# A nanobody against a HIT domain-containing protein

The target, a HIT domain-containing protein from the Bacteroidota/Chlorobiota group: MEKLWSPWRSHFIETHGEVPADFSPFRKAWESPSEDAANMVLYRGLLAFIILNKYPYNAGHLLVVPVRQIGDFGALDEAERHEMIDLVAFGTAVLKEALKPHGFNVGMNLGRTAGAAIENHVHMHIVPRWNGDANFMPTLSETRVVSQEMKDVYERLIIARDKLLNETRRGE

The starting nanobody: QVQLQESGGGLVQPGGSLRLSCAASGDVDSINHMGWYRQSPGKQRELVATISAIGFTYHVYSVKGRFTISRENAKNAWYLQMNSLKPEDTGVYYCHAGFGGIESSWGQGTQVTVSS

The site combines a strand and loop at target residues Tyr43 to Leu46, a helix running through Glu78 to Phe90, and the C-terminal region from Leu165 to Glu172. The binder's CDR1 and CDR3 meet the strand and loop, while CDR2 covers the helices and reaches target Tyr43. Numbering is sequential along each chain rather than following an antibody scheme.

Every structure and binding outcome here comes from computation, not from experiment.

## CDR2 along the helices

What happens with Tyr58→Leu in the binder's CDR2?

Prediction: a loss against the starting design. Tyr58 lies against target Glu78, Ala79 and His82 and hydrogen-bonds to Glu78. The leucine variant cannot be placed reliably, so its contacts are unknown. A shorter, branched side chain probably covers this stretch of helix less well than a flat ring. Tyrosine stays.

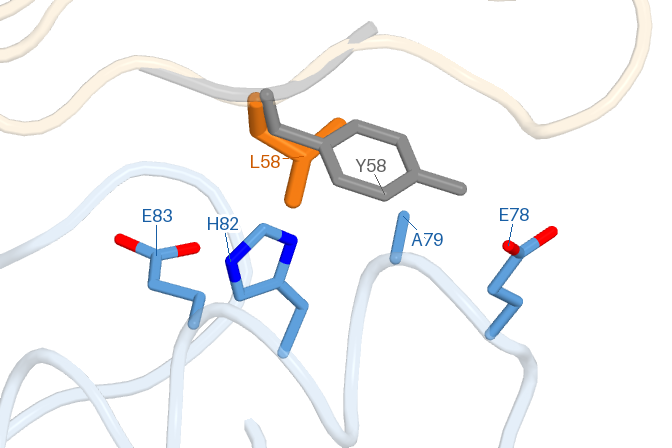
Tyr58→Leu beside target Glu78, Ala79, His82 and Glu83, with the old side chain gray, the new one orange and target residues blue. Each close-up shows one of several predicted models, with close polar atoms joined by dashes; the discussion ignores those that don't recur across predictions.

How does Ala53→Val fare in the same loop?

Prediction: a gain, making this variant the running best. Alanine and valine both only graze target Tyr43, Leu165 and Thr168, so the contacts do not explain the difference. Valine may fill a little more space beside this largely hydrophobic patch.

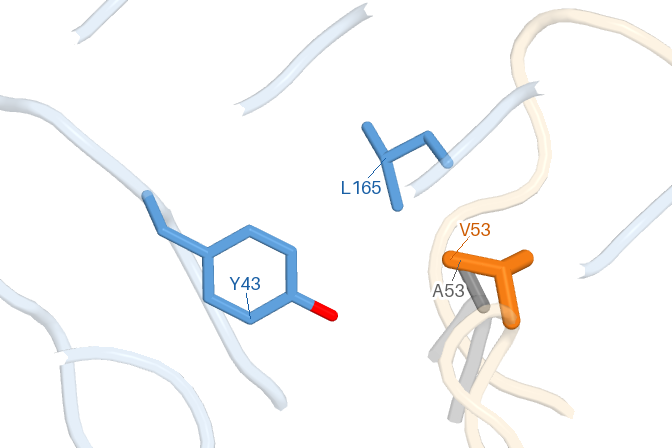
Ala53→Val near target Tyr43 and Leu165.

What does one more carbon do, in Val53→Ile?

Prediction: essentially no change. Isoleucine settles against target Tyr43 and Leu165, which valine only brushes, yet the closer contact brings no computed advantage. The running best keeps Val53.

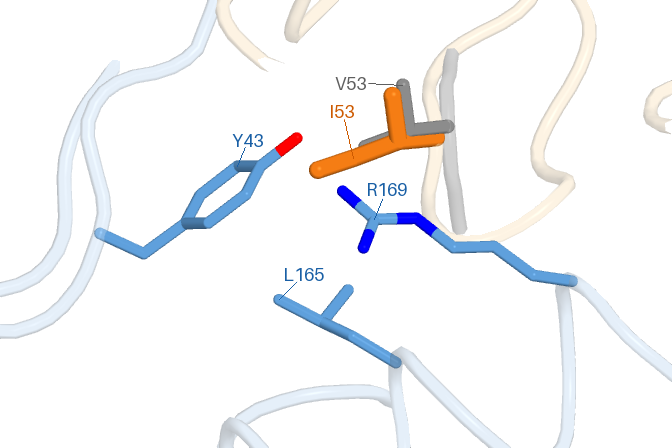
Val53→Ile with target Tyr43, Leu165 and Arg169.

## The strand, the loop and their neighbors

Suppose all three CDRs change together, with His33→Phe/Phe56→Trp/Gly101→Asp. What follows?

Prediction: a large loss, and the swaps are dropped. In the running best, His33 rests on target Leu46, Phe56 rests on target Asp86, and Gly101 skims target Trp30 and Arg44. The variant has no dependable binding geometry. Bulkier rings or the new charge could be responsible, but this combination cannot separate them.

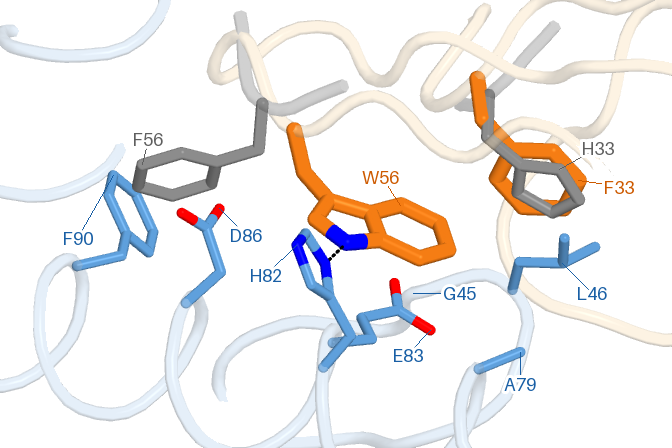
Phe56→Trp and His33→Phe among target residues including Leu46, Glu83, Asp86 and Phe90.

What about Asn32→Gly in CDR1?

Prediction: the swap is computed to be strongly unfavorable. Asn32 hydrogen-bonds to the backbone of target Arg44, and with glycine the binder's position becomes uncertain. Removing the side chain likely costs that anchor and may also loosen the loop. Asn32 is retained.

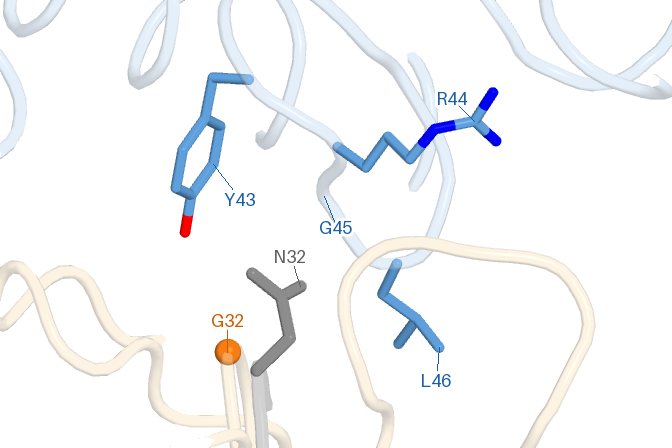
Asn32→Gly beside target Tyr43, Arg44, Gly45 and Leu46.

Where does Val53→Ala/Thr57→Ala/Gly100→His take the design?

Prediction: to a large loss, leaving the running best unchanged. Beforehand, binder Val53 makes only its glancing contacts, Thr57 brushes target His82 and Asp86, and the Gly100 backbone hydrogen-bonds to target Arg44. Afterward, no convincing complex emerges. Returning to Ala53 undoes an earlier gain, and histidine might crowd the Arg44 region, but each swap's share is unknown.

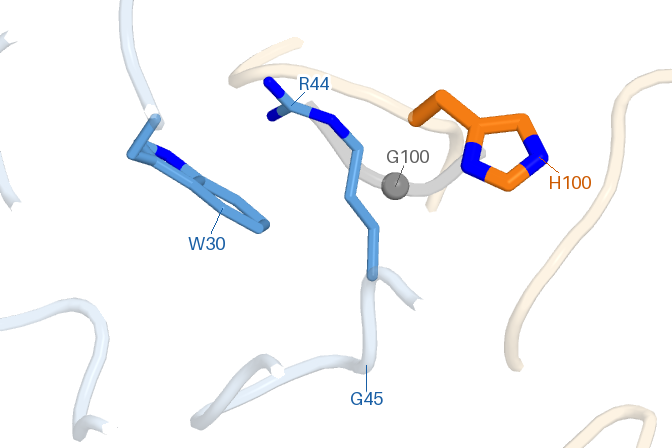
Gly100→His near target Trp30, Arg44 and Gly45.

## The helix face and the CDR3 edge

What is the effect of removing a hydroxyl with Tyr58→Phe?

Prediction: the swap is computed to be favorable, and Phe58 joins Val53 in the running best. Just before this swap, tyrosine hydrogen-bonds to target Glu78 and leans on Ala79 and His82. Phenylalanine gives up the bond and lies against Glu78 as well as Ala79 and His82. Together with the leucine result, this suggests that the ring is what matters. A hydrogen bond can be worth little when its partners must shed water to form it.

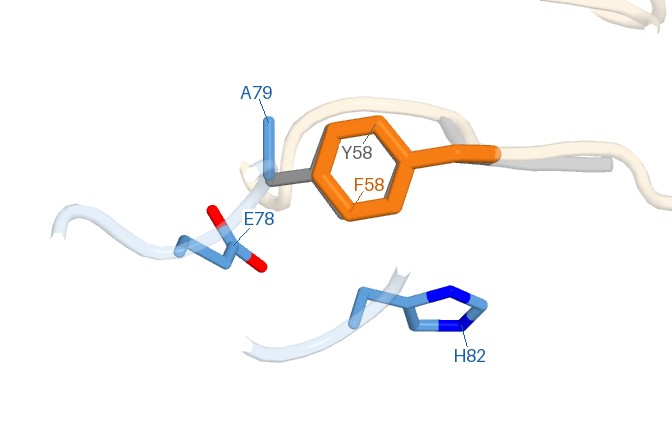
Tyr58→Phe against target Glu78, Ala79 and His82.

Over in CDR3, how does Ile102→Val compare?

Prediction: about level with the running best. Either side chain makes only passing contact with target Trp30, so the extra carbon seems to contribute little. Ile102 remains.

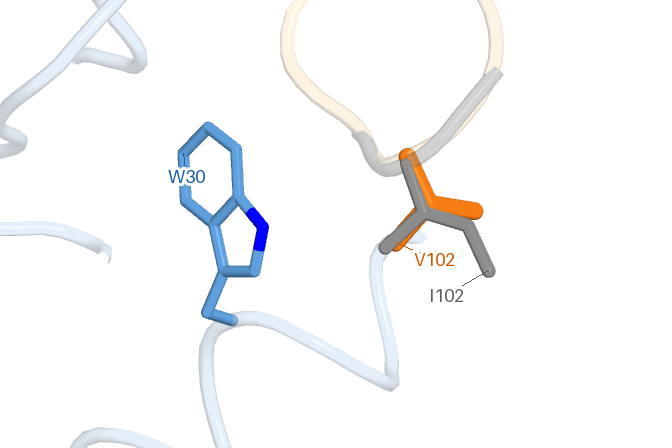
Ile102→Val near target Trp30.

What comes of placing a positive charge near target Asp86, with Phe56→Lys?

Prediction: a large loss. Binder Phe56 sits against target Asp86 and Phe90, whereas the lysine variant finds no trustworthy placement. Lysine could in principle pair with aspartate, but this spot appears to prefer a broad nonpolar surface that also meets Phe90. Phenylalanine is kept.

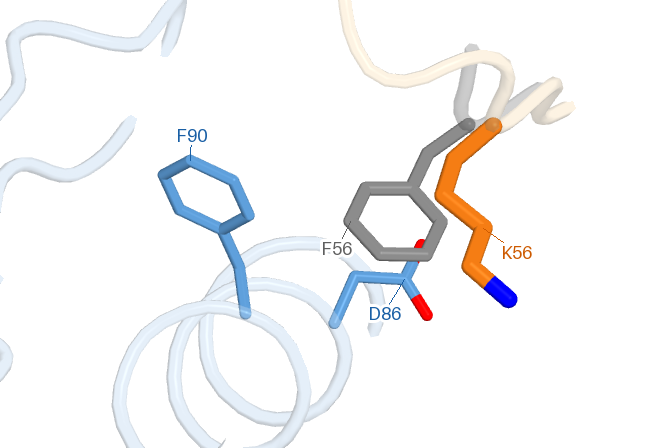
Phe56→Lys with target Asp86 and Phe90.

And next door, what does Thr57→Ile do?

Prediction: no appreciable difference. Threonine lightly touches target His82 and Asp86, and isoleucine just reaches His82. Neither seems to carry much of the interface, and the running best continues with threonine.

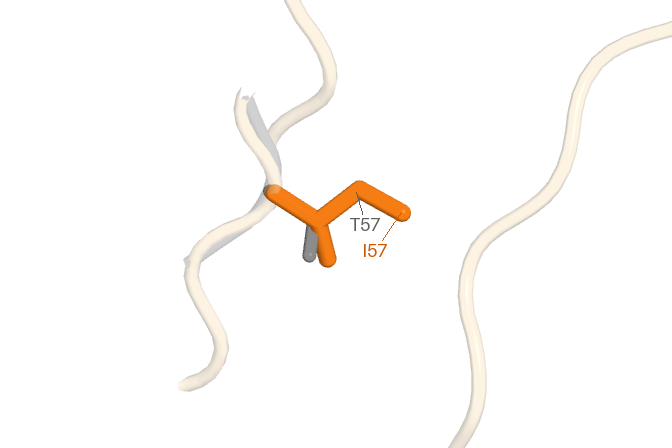
Thr57→Ile, with no target residue close enough to be drawn.

## Around target Tyr43 to Leu46

How does the binder respond to His33→Phe alone?

Prediction: with a loss. Histidine contacts target Leu46, while phenylalanine spreads over Gly45, Leu46 and Glu83. Wider contact is therefore not enough. One plausible reading is that a nonpolar ring covers backbone groups and a carboxylate without offering them a hydrogen-bond partner. His33 stays.

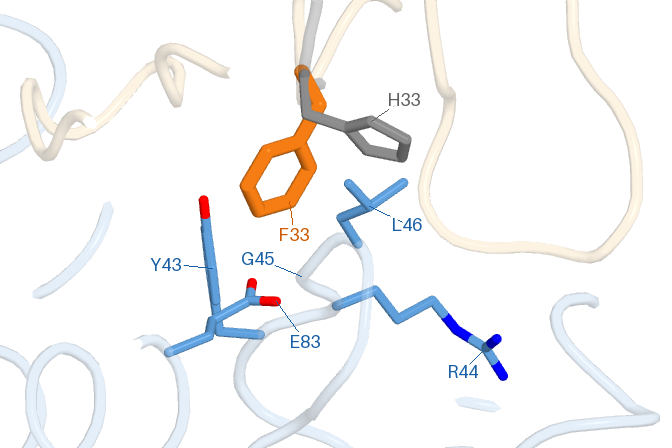
His33→Phe beside target Tyr43 to Leu46 and Glu83.

What if Gly100→Glu puts an acid near target Arg44?

Prediction: this variant is computed to be strongly unfavorable and is set aside. The backbone hydrogen bond to Arg44 is present before and after, so the contacts leave the result unexplained. Glycine may allow a loop shape or close approach that a larger residue makes costly, which would also fit the earlier variant containing His100.

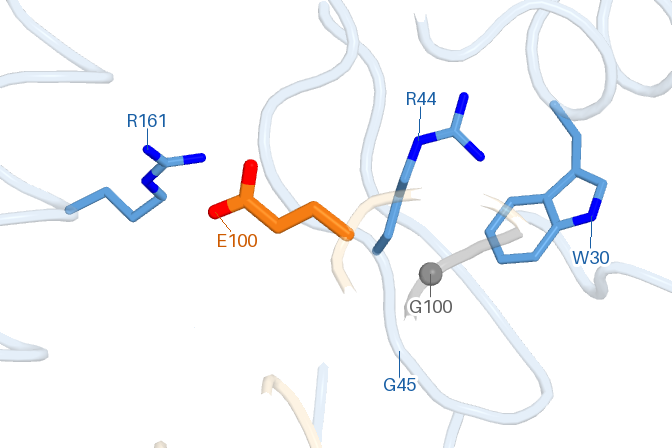
Gly100→Glu with target Trp30, Arg44, Gly45 and Arg161.

What should we expect from Ile54→Ser/Phe58→Tyr/Gly101→Ala?

Prediction: a large loss, and none of the swaps is kept. In the running best, Ile54 nestles among target Tyr43, Phe90 and Leu165, Phe58 covers its helix patch, and Gly101 skims target Trp30 and Arg44. The variant's arrangement on the target is unresolved. Small, polar serine looks poorly suited to a hydrophobic cluster, but Tyr58 also reverses a gain, and Ala101 is never tested alone.

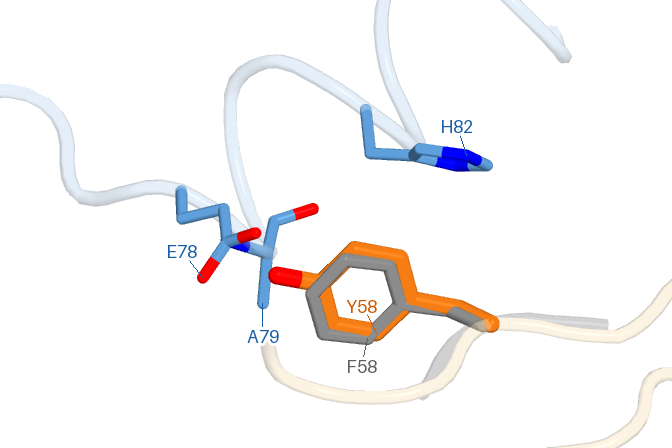
Phe58→Tyr near target Glu78, Ala79 and His82, with the variant laid onto the earlier design's pose.

How does an aliphatic side chain do in CDR1, with His33→Leu?

Prediction: the computed effect is strongly unfavorable. Histidine rests on target Leu46, but the leucine variant cannot be positioned with confidence. Both nonpolar replacements fare worse than histidine, suggesting that its polarity matters, and perhaps its flat shape too. The running best is unchanged.

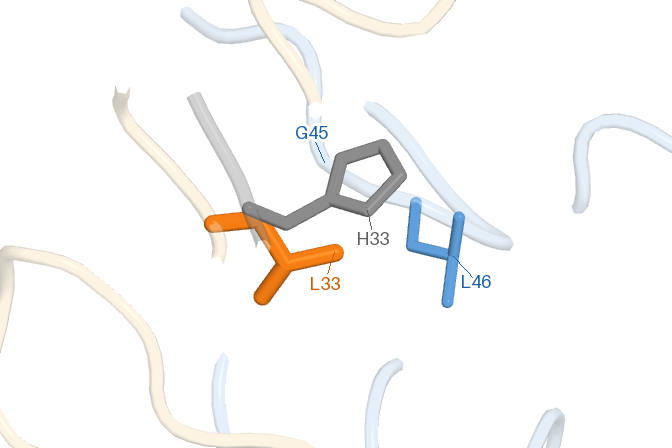
His33→Leu next to target Gly45 and Leu46.

What results from Ile54→Leu/Thr57→Ile/Ser104→Asp?

Prediction: a gain, and all three swaps enter the running best. Leu54 occupies the same target patch as isoleucine, against Tyr43, Phe90 and Leu165. Ile57 keeps a light touch on target His82 and loses the one on Asp86, while binder position 104 has no consistent target contact before or after. Elsewhere, binder His33 gains hydrogen bonds to target Glu83 and the Leu46 backbone, possibly through a small shift in seating. Thr57→Ile was neutral alone, and no single swap can be credited here.

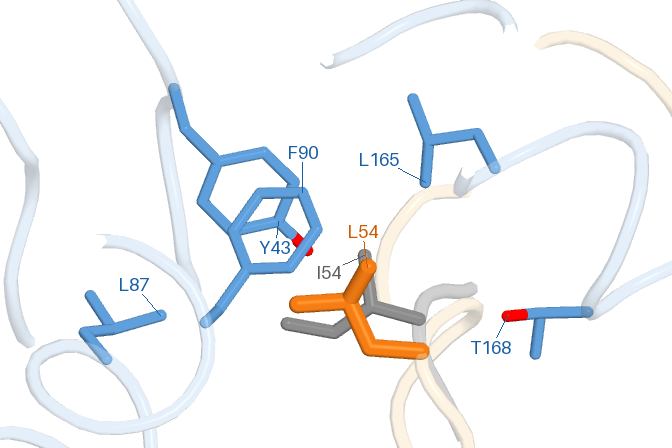
Ile54→Leu among target Tyr43, Leu87, Phe90, Leu165 and Thr168.

## The whole interface

The best design overall: QVQLQESGGGLVQPGGSLRLSCAASGDVDSINHMGWYRQSPGKQRELVATISVLGFIFHVYSVKGRFTISRENAKNAWYLQMNSLKPEDTGVYYCHAGFGGIEDSWGQGTQVTVSS

It carries Ala53→Val/Ile54→Leu/Thr57→Ile/Tyr58→Phe/Ser104→Asp. Together these give a large predicted gain over the start, with moderate confidence in the modelled interface.

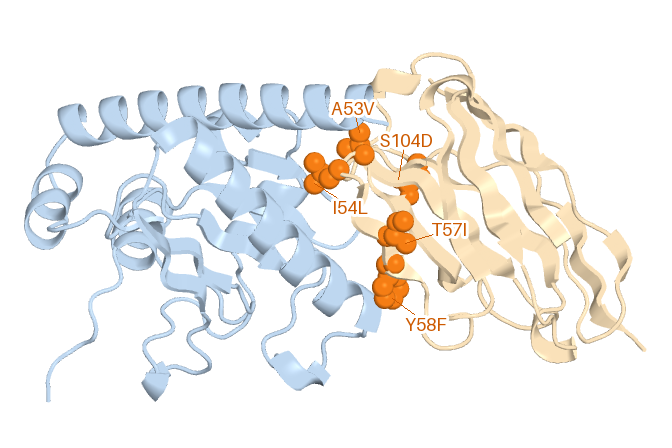
The final complex, with the target pale blue, the binder pale orange and side chains that differ from the start as orange spheres.

So what does this target want from a binder? In CDR2, the predictions favor a nonpolar face: valine or isoleucine at 53, leucine or isoleucine at 54 against target Tyr43, Phe90 and Leu165, and phenylalanines at 56 and 58 along the helix.

At the target's strand and loop, they favor hydrogen bonding from binder Asn32, His33 and the backbone of Gly100. In the final model, Asn32 bonds to target Tyr43 as well as the Arg44 backbone. The binder's framework adds a salt bridge from Arg71 to target Glu172 and a backbone hydrogen bond from Tyr61 to target Glu78, though no variant tests either.

The predictions disfavor stripping the side chain from binder position 32, making 33 nonpolar, or trading the ring at 58 for leucine. They also disfavor lysine at 56 and glutamate at 100, even though an opposite charge lies nearby on the target.